User: A leucine sits among glutamates on a helix of my target, an ABM domain-containing protein from Pseudomonas furukawaii, and my nanobody is modelled against it.

Target: MARFRVRAEYLEELLLLLAELAERSRQEPGCLEYGYYQSVDDPLAFSSFESWRTPADEVAHWQATHVRQALVRVAPMLHAAPEIVRAARIA

Starting nanobody: QVQLQESGGGLVQPGGSLRLSCAASGSLSDSTSMGWYRQAPGKQRELVAAITSGGRTNYADSVKGRFTISRDNAKNTVYLQMNSLKPEDTAVYYCTASDLDAGQSYWGQGTQVTVSS

Folding the sequences together gives this model.
Amino acid sequence: MARFRVRAEYLEELLLLLAELAERSRQEPGCLEYGYYQSVDDPLAFSSFESWRTPADEVAHWQATHVRQALVRVAPMLHAAPEIVRAARIA
Amino acid sequence: QVQLQESGGGLVQPGGSLRLSCAASGSLSDSTSMGWYRQAPGKQRELVAAITSGGRTNYADSVKGRFTISRDNAKNTVYLQMNSLKPEDTAVYYCTASDLDAGQSYWGQGTQVTVSS
Repeated sequence: MARFRVRAEYLEELLLLLAELAERSRQEPGCLEYGYYQSVDDPLAFSSFESWRTPADEVAHWQATHVRQALVRVAPMLHAAPEIVRAARIA
Repeated sequence: QVQLQESGGGLVQPGGSLRLSCAASGSLSDSTSMGWYRQAPGKQRELVAAITSGGRTNYADSVKGRFTISRDNAKNTVYLQMNSLKPEDTAVYYCTASDLDAGQSYWGQGTQVTVSS
């Protein structure tokens, strides 16, 4: 899971990039779920929700070309580096 | 080098319809989303509709139920069918493409849509 906040001038560019990144990421081996969510209280605040079959599949995701290219483009659009939380399902 | 060319804009009466087209020249990857933004004088550019390479669509709330985005991947062309047009839809409409694998985003020159009695 990632949490991040976009600079206002990049909002529309980020939305398009996130939509395509999610579509591409769902095609990766071991991707169970992948989505981006915009806060209802702050339109510049976002979260991801991702679920991977194995930890190795998640590691492969972060090494993929589409992810590396996306991170390069996204970095200047954000106020700060994303907050990353990794968790296992318990229910 | 990728260039986007919009067509189909014009003057229309309220309640009328227009169909915008945007063709990409050049090479786009299979991970390219396409969309339409609009900008009225003195306002910020806003997203109207977007469509991913997989065909998932997103619409601004103000156009839901009236506008339909579609694409022909074989022609690298995106379409915007605009029905039930209102004066507040008056703006320059810009085609965009975002190529994820290339790390590049492209914009057309814009086409004017005017909804007036």

How does it sit, numbering each chain sequentially?

Reply: That leucine is the target's L16, which meets nanobody S33 and A50. Nanobody S53 hydrogen-bonds to target E20, and S98 to target R73. Every structure and outcome here is computed, with nothing measured in a lab. Each swap alters the nanobody and is compared with the current lead.

User: Should D99W go into affinity maturation?

Reply: No; it is predicted to undermine binding. D99 in CDR3 only grazes target R73, and with tryptophan the complex has no reliable placement. Losing the negative charge or adding bulk could be responsible.

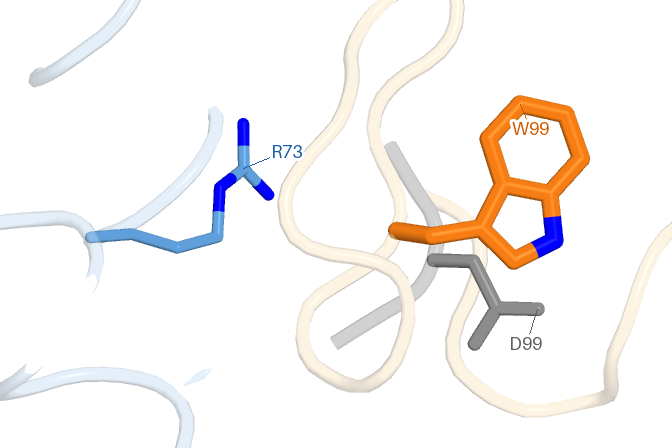
D99W near target R73, with the old side chain gray, the new one orange and target residues blue. Only one of the repeated predictions is pictured each time, with dashes for its possible hydrogen bonds; a bond that most other predictions lack is treated as absent in the text.

User: Do D101I and G103I together raise, lower or preserve binding?

Reply: They lower predicted binding. In CDR3, D101 brushes target H66 and Q69, and G103 brushes Q69 and R73. With both isoleucines, the docking becomes uncertain. Greasy side chains may suit this polar patch poorly, but neither swap can be blamed individually.

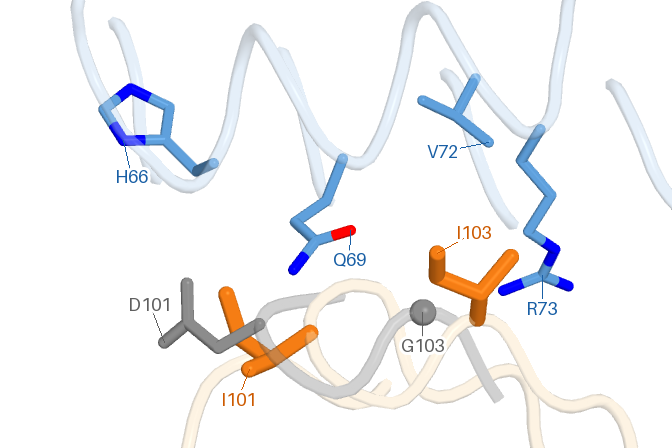
D101I and G103I with target H66, Q69, V72 and R73.

User: Does A50Y strengthen or weaken the complex?

Reply: It greatly strengthens the modelled complex and becomes the current lead. A50 in CDR2 touches target L16, while tyrosine also reaches A19, plausibly covering hydrophobic surface that alanine leaves open. Elsewhere, nanobody S33 gains a hydrogen bond to the L16 backbone, R45 a salt bridge with target E12, and L47 a contact with target L15, though L100 leaves target A70.

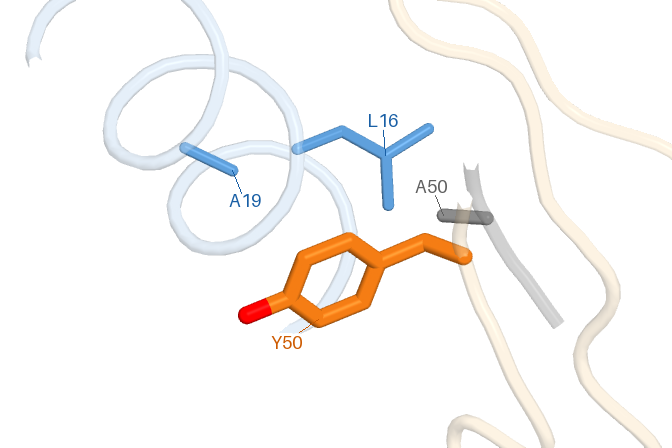
A50Y with target L16 and A19.

User: Any binding benefit from G103L?

Reply: None; it is a predicted liability. In the current lead, the G103 backbone hydrogen-bonds to target R73, whereas leucine simply rests against Q69 and R73. Nanobody Y37 and W107 gain contact with target E12, but L47 loses L15 and L16, and L100 loses R24. The interface shifts broadly, leaving the cause unclear.

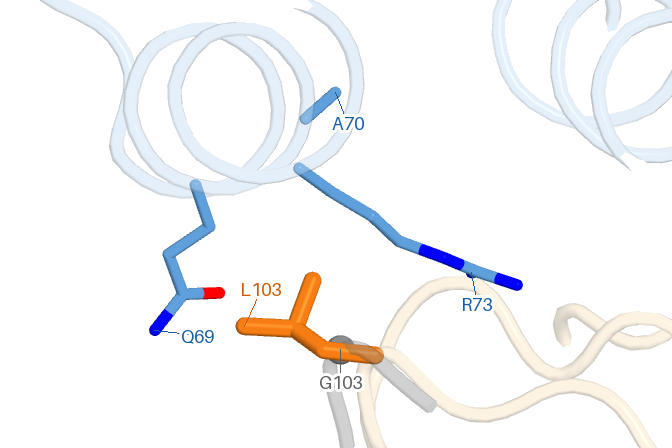
G103L with target Q69, A70 and R73.

User: Is S33M beneficial, detrimental or neutral?

Reply: Strongly detrimental, by prediction. S33 in CDR1 lies against target L16 and hydrogen-bonds to its backbone. Methionine yields no dependable arrangement, probably because it is too long for a spot so near the helix.

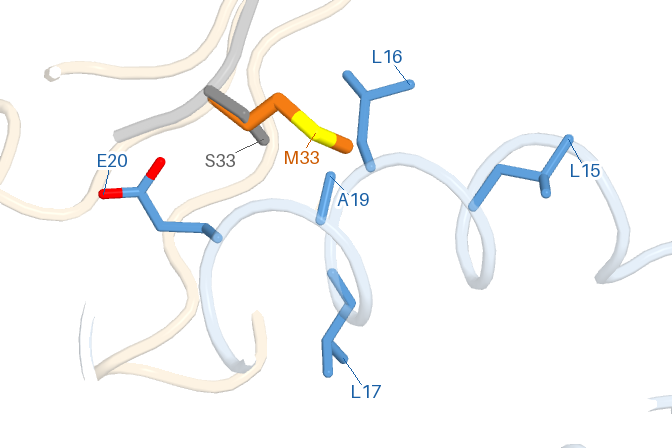
S33M laid onto the earlier design's pose, with target L15, L16, L17, A19 and E20.

User: Is D101E worth taking into maturation?

Reply: It is optional; predicted binding seems unaffected, and the current lead stays. D101 forms a salt bridge with target R24, while the longer glutamate merely skims Q69. That bridge therefore appears dispensable, at least with the charge retained.

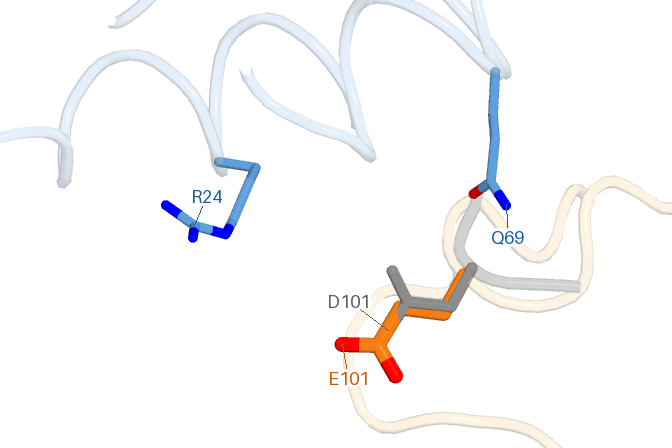
D101E with target R24 and Q69.

User: Does T52E raise, lower or preserve binding?

Reply: It sharply lowers expected binding. T52 in CDR2 contacts target A19 and hydrogen-bonds to E23. With glutamate, no convincing complex emerges. A longer, negative side chain beside target E20 and E23 is likely to be repelled.

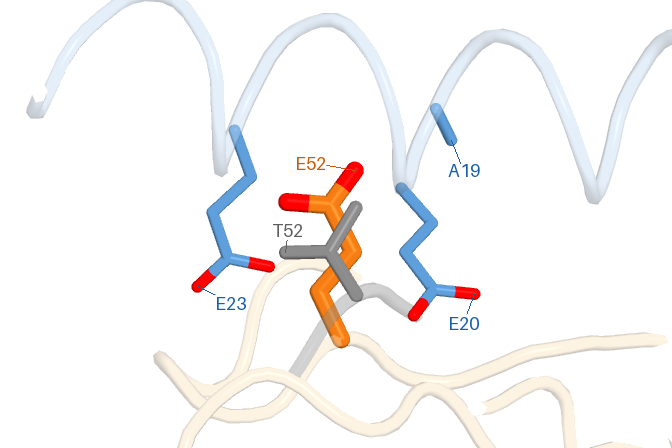
T52E with target A19, E20 and E23.

User: Do S33F and G103T together strengthen or weaken the complex?

Reply: They weaken it severely in the prediction. S33 and G103 normally hydrogen-bond to target L16 and R73, respectively, and this design has no trustworthy docking. Crowding by phenylalanine would fit the methionine result, but threonine's share is unknown.

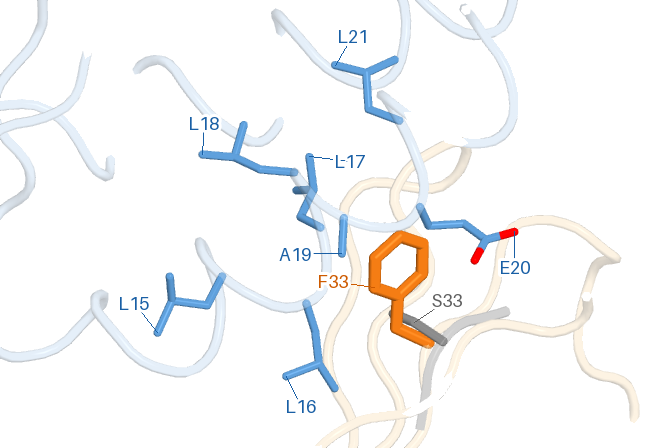
S33F laid onto the earlier design's pose, with target L15 through L21.

User: Any gain from S31G?

Reply: No, a predicted loss. S31 in CDR1 leans on target E20 and hydrogen-bonds to R24, while glycine keeps only a faint touch on E20. Losing the hydroxyl and loosening the loop may outweigh new contacts from nanobody Y37 to target E12 and from G54 to target E23.

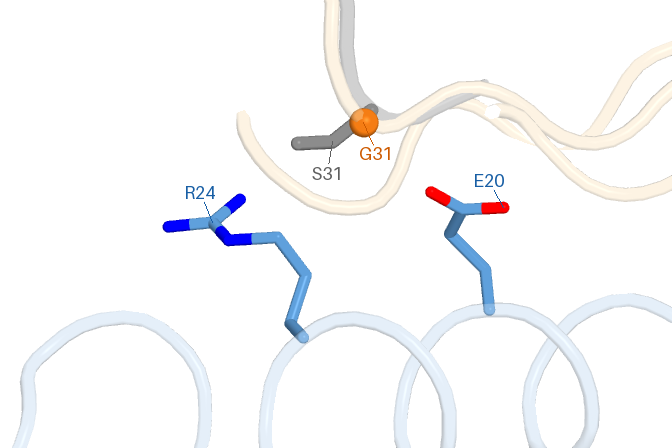
S31G with target E20 and R24.

User: Which label fits G103N: beneficial, detrimental or neutral?

Reply: Neutral, as computed, so the current lead is unchanged. Asparagine rests against target R73, replacing glycine's backbone hydrogen bond, and nanobody S98 also loses its bond to R73. The shifts at Y37, W107 and L47 resemble those with leucine, so they cannot by themselves explain leucine's penalty. A polar side chain may simply be better tolerated here.

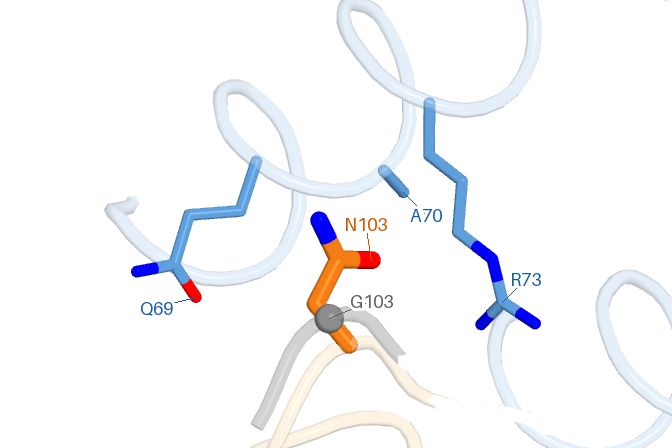
G103N with target Q69, A70 and R73.

User: Should G54A and N58R go into maturation together?

Reply: Yes; they are predicted to boost binding, and both join the current lead. In CDR2, alanine firms up G54's glancing contact with target E23. N58 has no steady partner, whereas the longer arginine hydrogen-bonds to Q38 on a target strand. Nanobody Y37 engages target E12, S33 switches its hydrogen bond from L16 to E20, and L47 releases L15 and L16. The credit belongs to the pair.

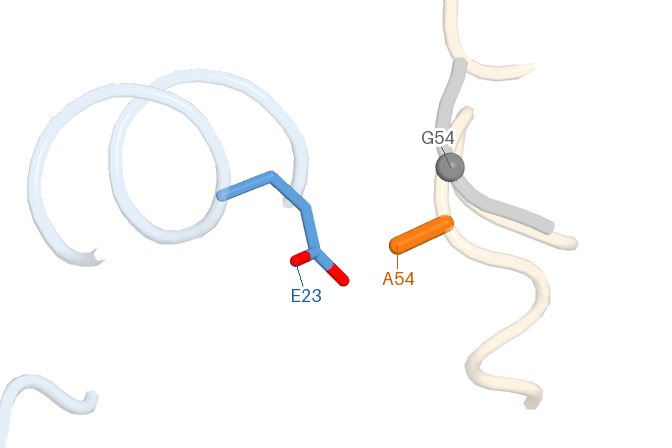
G54A with target E23.

User: Will R56D raise, lower or preserve binding?

Reply: It lowers modelled binding drastically. R56 in CDR2 lies along target E23 and R26, forming a salt bridge with E23 despite R26's like charge. With aspartate, the nanobody's placement is unresolved. Any attraction to R26 apparently cannot offset a shorter side chain and repulsion from E23.

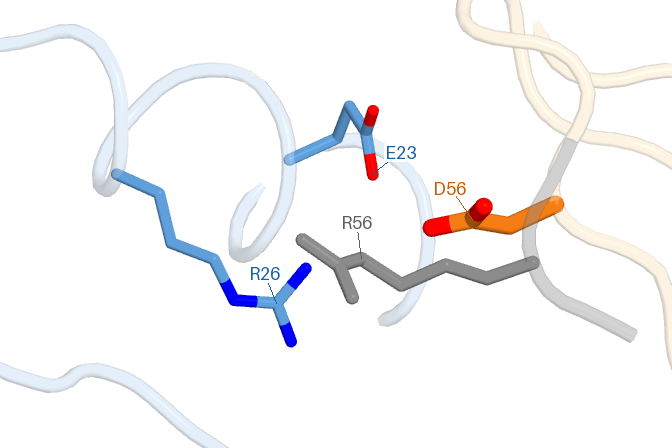
R56D with target E23 and R26.

User: Does S98Y make the complex stronger or weaker?

Reply: Stronger, by prediction, and it becomes the current lead. S98 in CDR3 now touches only target L16, while tyrosine spreads across E13, L16 and L17, probably burying more of the helix face. Nanobody S33 returns its hydrogen bond from E20 to the L16 backbone, while S105 loses its bond to target R73 and R45 fits less closely against E12.

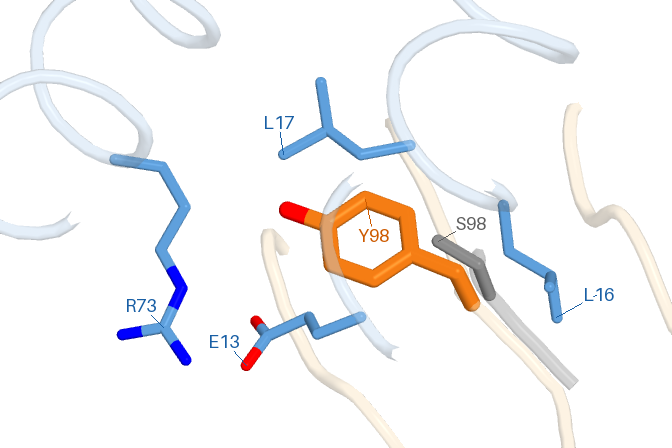
S98Y with target E13, L16, L17 and R73.

User: Any benefit from S33N with Y98F?

Reply: None; the pair is a major predicted liability. S33's bond to target L16 and Y98's coverage of E13, L16 and L17 give way to an uncertain docking. Asparagine may crowd the helix, or tyrosine's hydroxyl may matter; this design cannot separate the two.

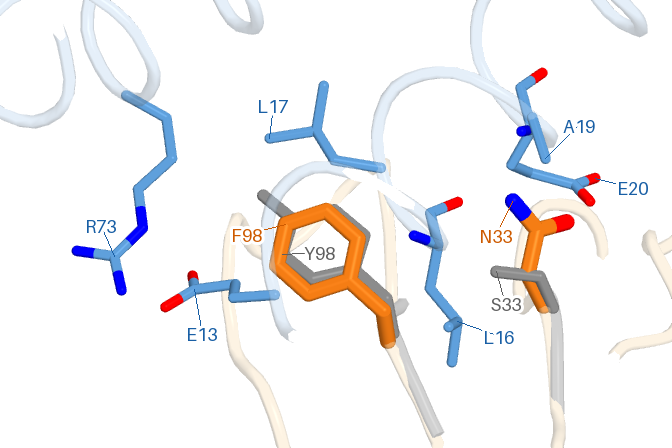
S33N and Y98F laid onto the earlier design's pose, with target E13, L16, L17, A19, E20 and R73.

User: Would you call S33A beneficial, detrimental or neutral?

Reply: Neutral in the prediction, so the current lead keeps serine. Alanine still touches target L16 but gives up the hydrogen bond, and nanobody T96 also slips off L16. Small size thus seems more important at position 33 than the hydroxyl.

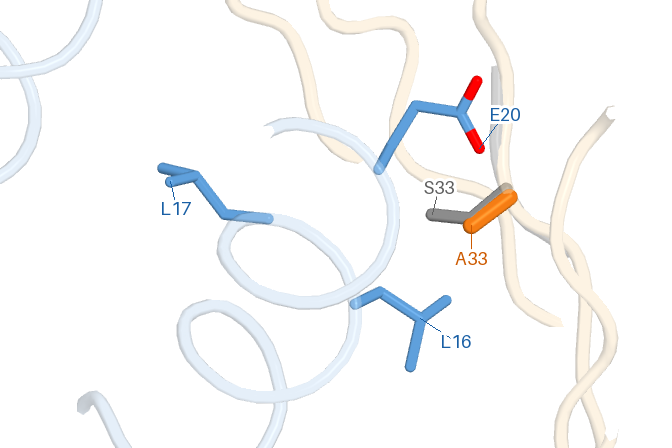
S33A with target L16, L17 and E20.

User: Does Y98L belong in the maturation round?

Reply: No; it is expected to undermine binding badly. Leucine keeps target L16 and L17 but misses E13. Nanobody S31 loses contact with E20, S33 its bond to L16, and R56 its contact with R26, while L100 and G103 gain contacts around target H66, A70 and R73. Tyrosine's reach and flat ring may help seat the whole interface.

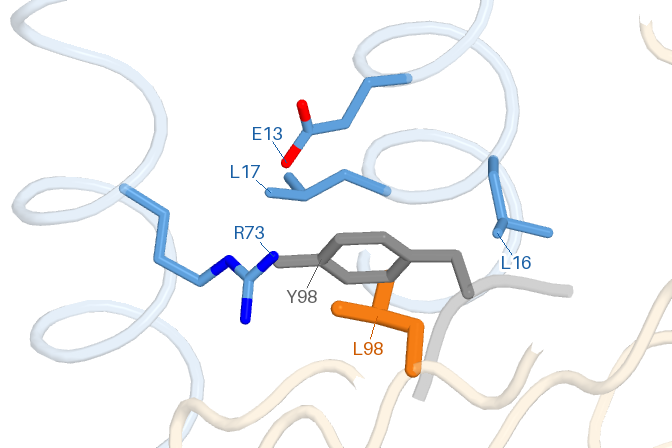
Y98L with target E13, L16, L17 and R73.

User: Is binding raised, lowered or preserved by S53A?

Reply: Lowered, as modelled. S53 in CDR2 hydrogen-bonds to target E20 through both backbone and side chain, and alanine keeps only the backbone bond. Nanobody R56 also loses its close fit against target E23 and R26, suggesting that the hydroxyl helps anchor the loop.

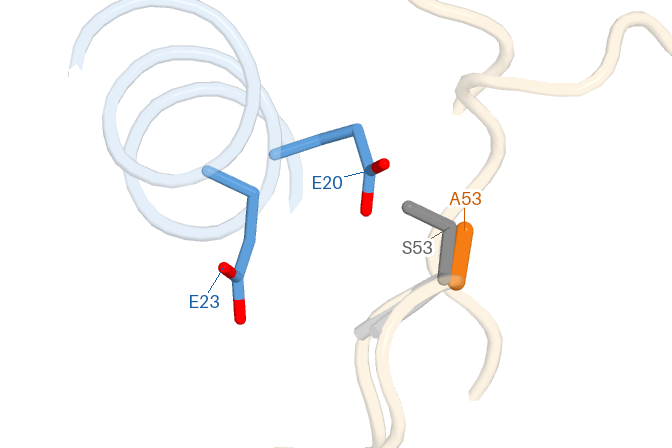
S53A with target E20 and E23.

User: Does S33I strengthen or weaken the complex?

Reply: It greatly weakens the predicted complex. Where serine nestles against target L16 and bonds to its backbone, isoleucine leaves no credible arrangement. Since alanine is tolerated, branched bulk is a likelier cause than the missing hydrogen bond.

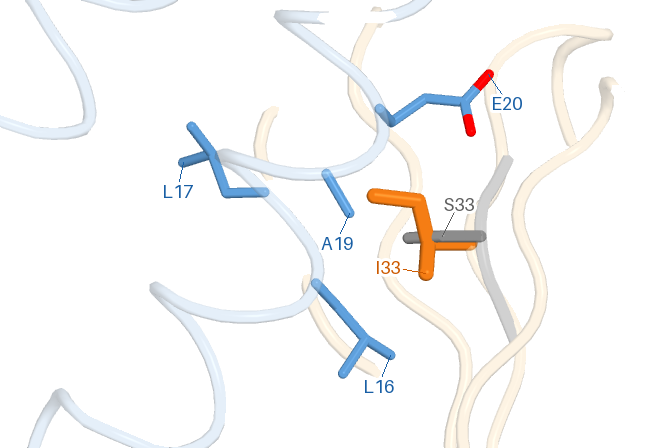
S33I laid onto the earlier design's pose, with target L16, L17, A19 and E20.

User: Which design is best overall, and what does this target want?

Reply: The best carries A50Y, G54A, N58R and S98Y. It has a confidently modelled interface and is predicted to bind far better than the starting nanobody.

Final nanobody: QVQLQESGGGLVQPGGSLRLSCAASGSLSDSTSMGWYRQAPGKQRELVAYITSAGRTRYADSVKGRFTISRDNAKNTVYLQMNSLKPEDTAVYYCTAYDLDAGQSYWGQGTQVTVSS

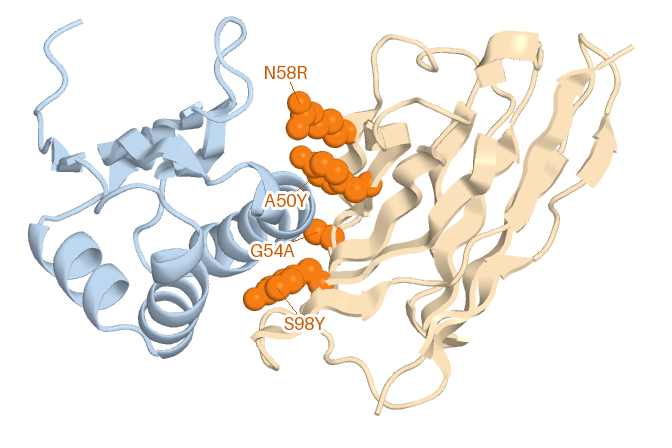
The final complex, with the target pale blue, the nanobody pale orange and side chains that differ from the start as orange spheres.

The predictions favor covering target L16 and its neighbors with tyrosines at nanobody positions 50 and 98, while position 33 stays as small as serine or alanine. Along the same helix, they favor polar partners for the glutamates: S53 for target E20, and T52 and R56 for E23, with S31 retained beside E20. A54 and R58 are favored as a pair, reaching target E23 and Q38. Framework Y37, R45 and W107 meet target E12, though no swap tests them.

Position 101 tolerates either acid, and 103 glycine or asparagine. The predictions argue against bulk at 33, acids at 52 or 56, removing the serine hydroxyl at 31 or 53, leucine at 98 or 103, and tryptophan at 99.